# Mutating a minibinder against a Lachnospiraceae BRCT domain-containing protein

Target sequence: ENNRKLDHLMSHLTVKKEEKTGEQIFRNMNFVITGSVEHFANRAQAKEFIESLGGKVTGSVTSKTNYLINNDTTSNSSKNKKAKELGVPILSEEDFLKMAQQ

Starting minibinder, 69 residues: SNSLTVIQYQNPKRPGSVDPADLRRTARRIARRLGEDPDLVARVLRERLRRAAGGEANVRLRIEVRVPQ

The two are predicted to dock like this:
Amino acid sequence: ENNRKLDHLMSHLTVKKEEKTGEQIFRNMNFVITGSVEHFANRAQAKEFIESLGGKVTGSVTSKTNYLINNDTTSNSSKNKKAKELGVPILSEEDFLKMAQQ
Amino acid sequence: SNSLTVIQYQNPKRPGSVDPADLRRTARRIARRLGEDPDLVARVLRERLRRAAGGEANVRLRIEVRVPQ
């Protein structure tokens, strides 16, 4: 019984080391992350992911911000409101990860 | 058809260790998506992360979860 459950789980779960991603795909790009995260273990890991690809993560949305990452894209939070005012795109984590795929 | 969920995981800076809180949190999220036992997922995930890291510290690991629809 455990072998069946293990085999089923293993068919849906793959872990790979990220190699050949030496590209700095976020060079000169600024991000703000707000709200909870689902695809990263925590926001600190999302920040490290962005930084390892050449990007910056800051705490405030400004005219220099390229993307706000928020899984609640319709939130009335102050950061979402500022992003809408400044024309900064708001991405879910899923959208962000699609953008990061090669 | 299955949907694919990608979870990015930063391996700790010390070789051979896994942050238990990060592991537990990640395993619970995966288990919820798959309808599986979070303790089973944590055991599988820990071993898969260890193998993928290959004894190296501070490496980025990509966890792919294929969620049945």
């Amino acid at each position: 019984e455990n072998n069946r459950k293990l085999d089923h789980l293993m068919s849906h779960l793959t872990v790979k080391k990220e190699e050949k991603t030496g590209e700095q795909i976020f060079r000169n790009m600024n991000f703000v992350i707000t709200g909870s995260v689902e695809h990263f273990a925590n926001r600190a890991q999302a920040k490290e992911f962005i930084e390892s690809l050449g990007g910056k993560v800051t705490g405030s949305v400004t005219s220099k911000t390229n993307y706000l990452i928020n899984n609640d894209t319709t939130s009335n939070s102050s950061k979402n409101k500022k992003a809408k005012e400044l024309g900064v795109p708001i991405l879910s984590e899923e959208d962000f990860l699609k953008m990061a795929q090669q | 058809s299955n949907s694919l969920t990608v979870i990015q995981y930063q391996n700790p800076k010390r070789p051979g260790s896994v942050d238990p809180a990060d592991l537990r949190r990640t395993a619970r999220r995966i288990a919820r998506r798959l309808g599986e036992d979070p303790d089973l997922v944590a055991r599988v995930l820990r071993e898969r992360l260890r193998r993928a890291a290959g004894g190296e510290a501070n490496v980025r690991l990509r966890i792919e979860v294929r969620v049945p629809q």

The starting binder spanned two neighbouring surfaces of this BRCT domain-containing protein. Its second strand paired with the target's backbone from H12 to E18, while its second helix covered target L9, M10 and V15. Its first strand and first helix met the target's V37–N42 loop and nearby Q45 and F49.

All structures and outcomes here were computed, not measured. Below, residues belong to the binder unless assigned to the target.

## Round 1

Q8Y, K13G, P15S and L61F together made predicted binding far stronger. Q8 had touched target F40 and F49 and paired with target H39's backbone. Y8 instead rested on target A41, while I7 took over the pairing, suggesting that the first strand had slipped along. Position 61 moved from target K17 to the hydrophobic V15. Loop positions 13 and 15 made no lasting contact. No mutation could be credited alone, and all were carried forward.

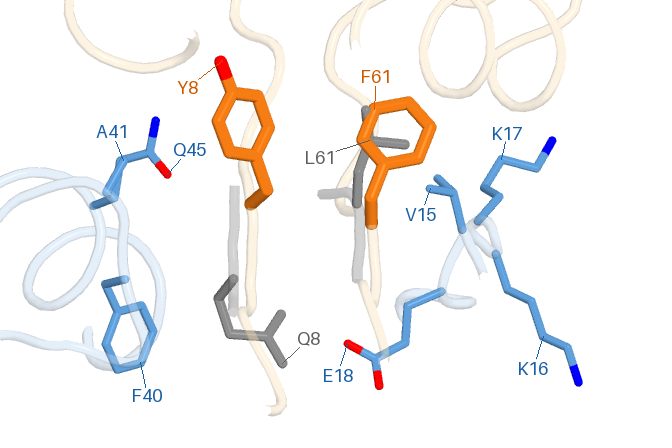
Q8Y and L61F near target V15, K17, F40 and A41, with old side chains gray, new ones orange and target residues blue. Here and below, any dashes link polar atoms that lie close in one sampled model; the text counts only contacts that most of the models share.

## Round 2

With Y9R and D22Q, the binder was far less likely to bind, by the model, and could not be placed reliably. Y9 had lain against target Q45, E48 and F49, and D22 had hydrogen-bonded to target N42 and Q45. Either loss may have mattered.

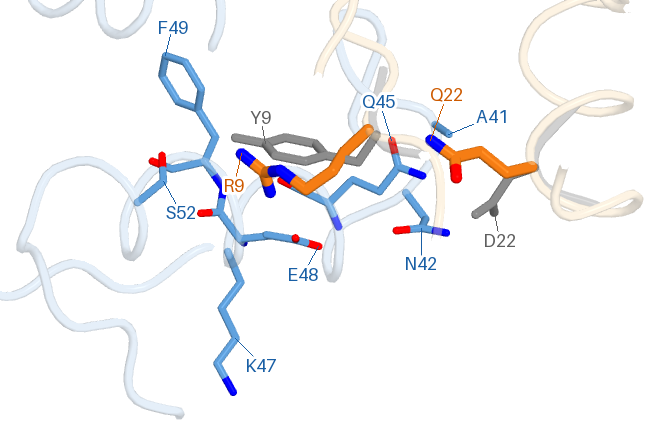
Y9R and D22Q, overlaid on the earlier pose, near target N42, Q45 and F49.

## Round 3

Y9G with R66Q underperformed in silico. Both positions kept their backbone hydrogen bonds, to target Q45 and H12 respectively. Glycine, however, has no side chain to replace tyrosine's packing against the target helix, the likelier cause.

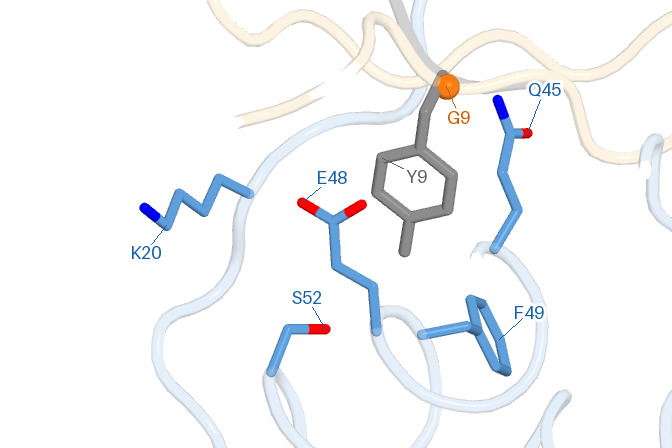
Y9G beside target Q45, E48 and F49.

## Round 4

I7F, Y8F, I63W and E64R were predicted to impair binding severely, and the pose became uncertain. I7 had fitted against target F40 and F49, and I63 against target V15. Bulkier rings may have crowded these sites.

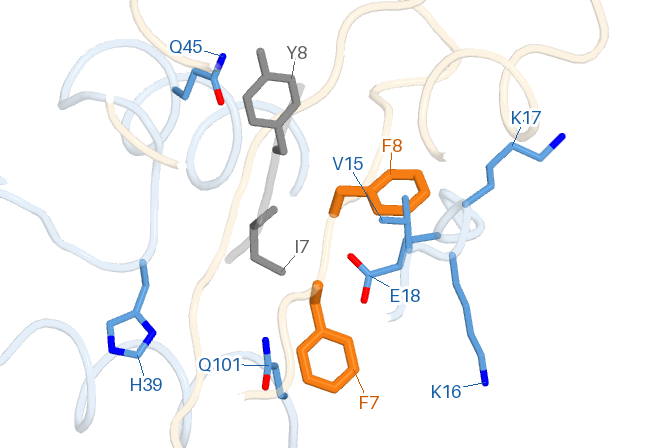
I7F and Y8F, overlaid on the earlier pose, near target H39 and Q45.

## Round 5

The modelled interaction got much weaker with R25Q, E36P, F61K and P68G. The binder sat differently, with P36 against target K5 and L6. Gone were R25's hydrogen bond to target A41, F61's contact with target V15 and P68's with target H12. Charged lysine was plausibly a poor substitute for a ring covering valine.

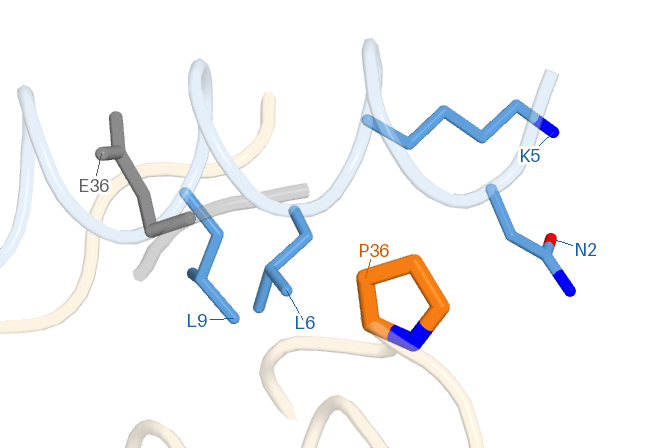
E36P near target K5 and L6, with the old binder overlaid on the new pose.

## Round 6

T5S and D19A left predicted binding far weaker, with no dependable pose. T5 had bonded to target H39 through its backbone, and D19 had no stable contact, so the contacts did not explain this result.

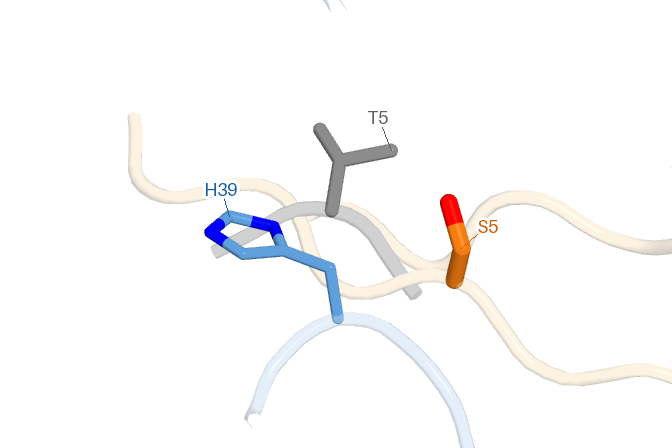
T5S, overlaid on the earlier pose, beside target H39.

## Round 7

The combination of I7V, Y9W, L34E and A52S greatly underperformed in silico, and its placement was unreliable. It altered both first-strand side chains lying on target F49 and put a charge where L34 had covered target H12, possibly disturbing both surfaces at once.

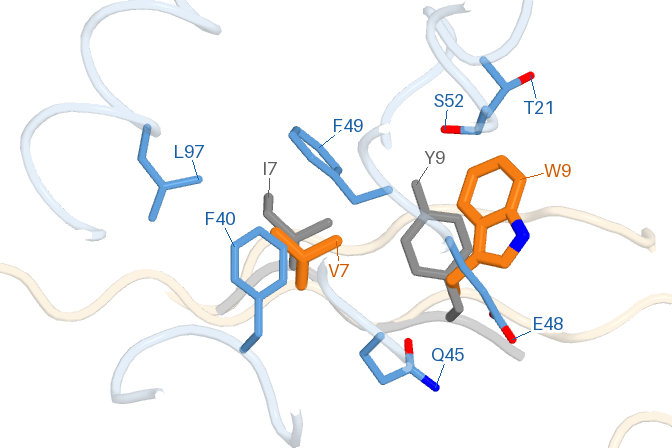
Y9W and I7V near target F40, Q45 and F49.

## Round 8

Q10F with A52E outperformed the best design so far in silico. Position 10 had no lasting contact before or after. A52 had grazed target V15 and K17, and E52 only grazed the lysine. F61 gained contact with target K17, while V6 and I30 lost their packing on target H39 and L13. These small shifts offered no clear explanation. Both mutations were carried forward.

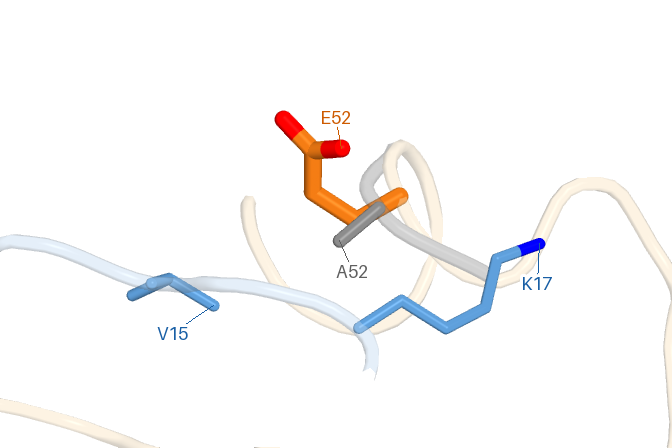
A52E beside target V15 and K17.

## Round 9

R29W and V65L made the modelled interaction much weaker. R29 had hydrogen-bonded to the backbone of target V37 and F40, whereas W29 merely leaned on target A41. Arginine can reach several carbonyl oxygens at once, which probably suited this loop. L65 also sat more loosely on target L13 than valine had.

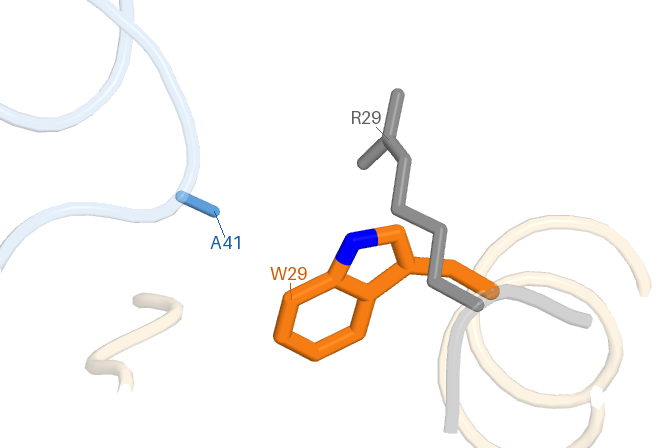
R29W beside target A41, with the old binder overlaid on the new pose.

## Round 10

T5E, L49I, V59Y and P68L left predicted binding essentially unchanged and were not kept. Positions 49, 59 and 68 retained their target partners, V15, K17 and H12. E5 lost the bond to target H39 and I7 left target F40, but Y8 gained a hydrogen bond to target E38, perhaps compensating.

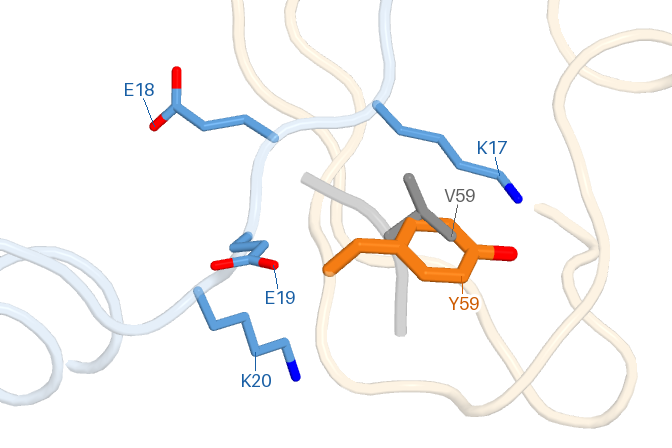
V59Y beside target K17 through K20.

## Round 11

V6R, Y9L, E52I and R62G were predicted to impair binding. G62 kept its backbone pairing but lost arginine's salt bridge to target E18, and L9 only brushed target A41 and Q45. A new salt bridge from R6 to target E18, and I52's packing against target V15 and K17, apparently fell short of compensating.

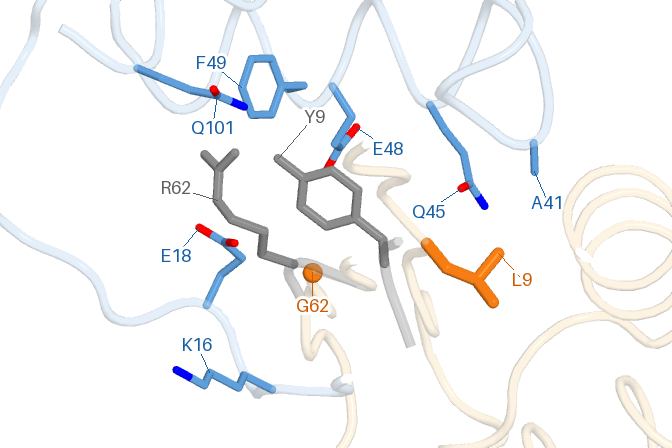
R62G and Y9L near target K16, E18, Q45 and F49.

## Round 12

T5H with N58W was far less likely to bind, by the model. N58 had made a backbone hydrogen bond to target K20. In a shifted pose, W58 lodged among target H39, F40, Q45, F49 and L97, while position 5 and I7 lost their bonds to target H39. Tryptophan may have competed with the first strand for that surface.

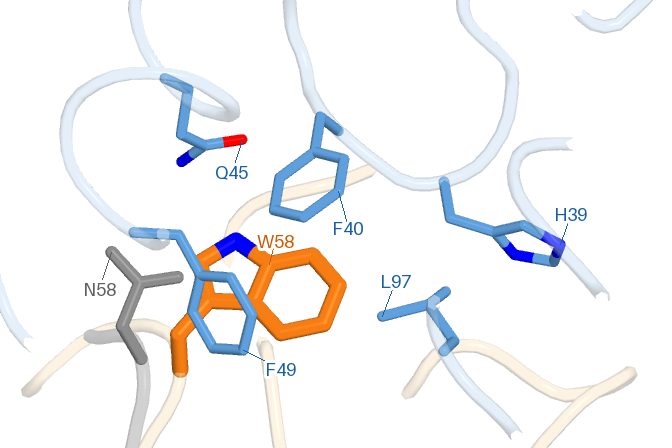
N58W among target H39, F40, F49 and L97, with the old binder overlaid on the new pose.

## Round 13

Predicted binding was weaker after T5A, Y9L, L40R and E47R. A5 kept its backbone bond, but L9 no longer reached target F49. L40 had rested against target K5 and L9; R40 brought positive charge close to that lysine, probably repelling it.

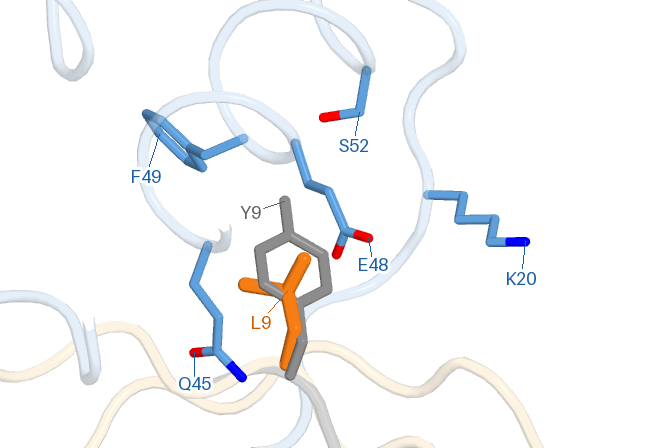
Y9L beside target Q45, E48 and F49.

## Round 14

Y9H and E56S weakened the modelled interaction. H9 gained a hydrogen bond to target E48 but lost tyrosine's packing and hydrogen bond with target F49. The short, neutral S56 gave up the salt bridge to target K17. Either change could have been responsible.

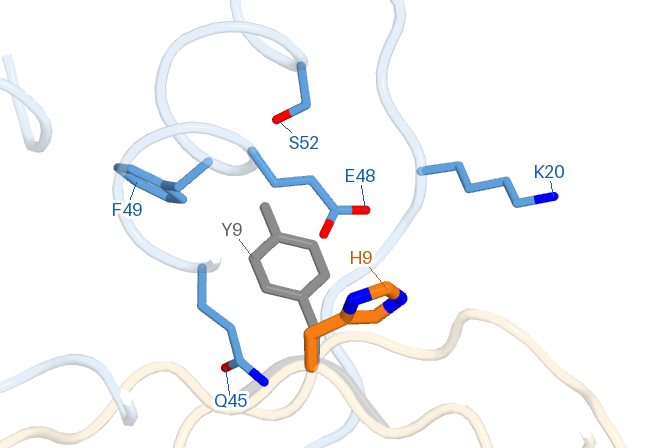
Y9H beside target Q45, E48 and F49.

## Round 15

L49H with E64Y underperformed by a wide margin in silico. H49 lost leucine's light touch on target V15. Y64 kept its backbone pairing and added packing against target T14 and K16. Elsewhere, Y9 replaced I7 in pairing with target H39, suggesting an unfavorable slip of the first strand.

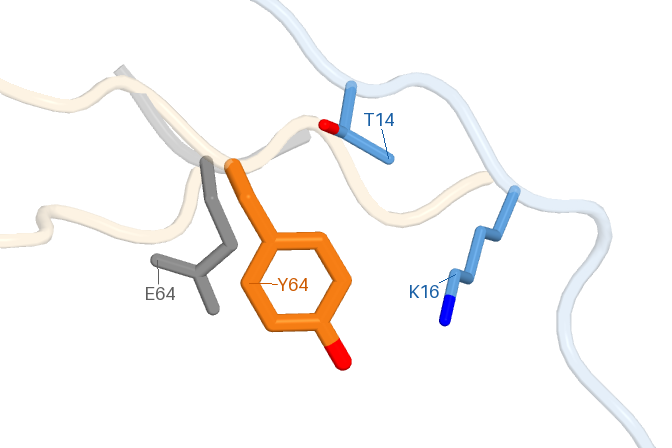
E64Y beside target T14 and K16.

## Round 16

L4D, R33H, L49R and F61Y made binding less likely, by the model. D4 lost leucine's contact with target E38 and H39, and H33 lost the salt bridge to target E38. Adding negative charge while removing positive charge probably suited that glutamate poorly. Y61 kept target K17 but lost its neighbours V15 and K16.

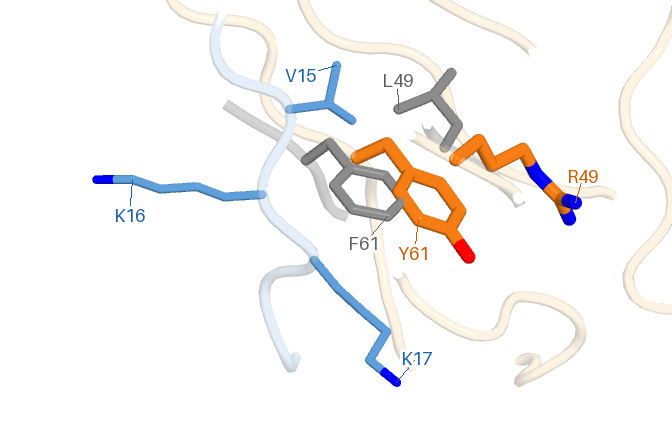
F61Y and L49R near target V15, K16 and K17.

## Round 17

E52K and P68M performed about as well in silico as the best design so far and were not kept. K52 lay against target V15, and M68 covered target H12 as proline had. Tolerance of this charge reversal suggested that attraction between E52 and target K17 was not essential.

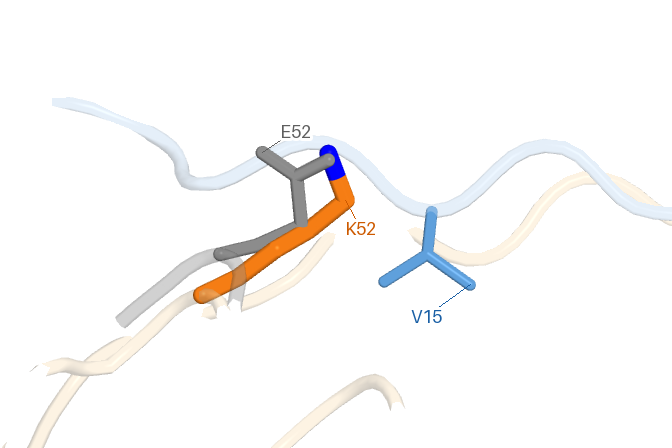
E52K beside target V15.

## Round 18

I7V, R29Y, E56M and E64Q were predicted to impair binding greatly. The shorter V7 no longer reached target F49, and Y29 traded arginine's bonds to the target loop's backbone for contacts with its H39. M56 lost the salt bridge to target K17, while Q64 kept its backbone pairing. Several losses may have added up.

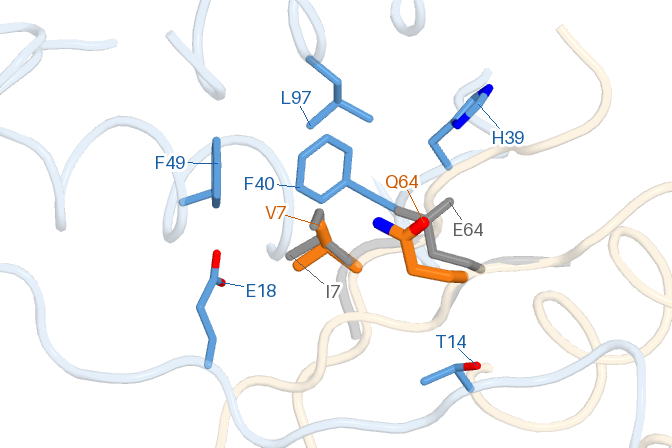
I7V and E64Q near target T14, H39, F40 and F49.

## The final design

The overall best design came from round 8 and carried Q8Y, Q10F, K13G, P15S, A52E and L61F. Its interface was modelled with confidence, and its predicted binding was far stronger than the starting design's.

Final sequence: SNSLTVIYYFNPGRSGSVDPADLRRTARRIARRLGEDPDLVARVLRERLRREAGGEANVRFRIEVRVPQ

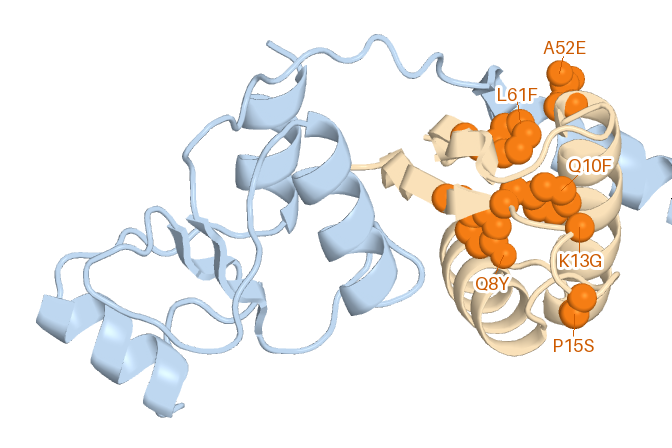
The final complex, with the target pale blue, the binder pale orange and side chains differing from the start as orange spheres.

## What the predictions favored

The predictions favored a second strand paired with the target's backbone through positions 60, 62, 64 and 66. Hydrophobic side chains supported it: F61 and I63 on target V15, V65 on target L13, and L40, V41 and V44 around target L9. Complementary charges joined E56 to target K17, R60 and R62 to target E18, and R33 to target E38.

On the other surface, they favored isoleucine at 7 against target F40 and F49, tyrosine at 9 for both packing and hydrogen bonding, and arginine at 29 for the target loop's backbone. Every variant replacing one of these underperformed in silico, though always with other mutations present.

Positions 52, 59 and 68 appeared more tolerant. The predictions argued against removing salt bridges, placing like charges near target K5 or E38, and adding bulky aromatics that might displace the first strand. New contacts alone did not ensure stronger predicted binding.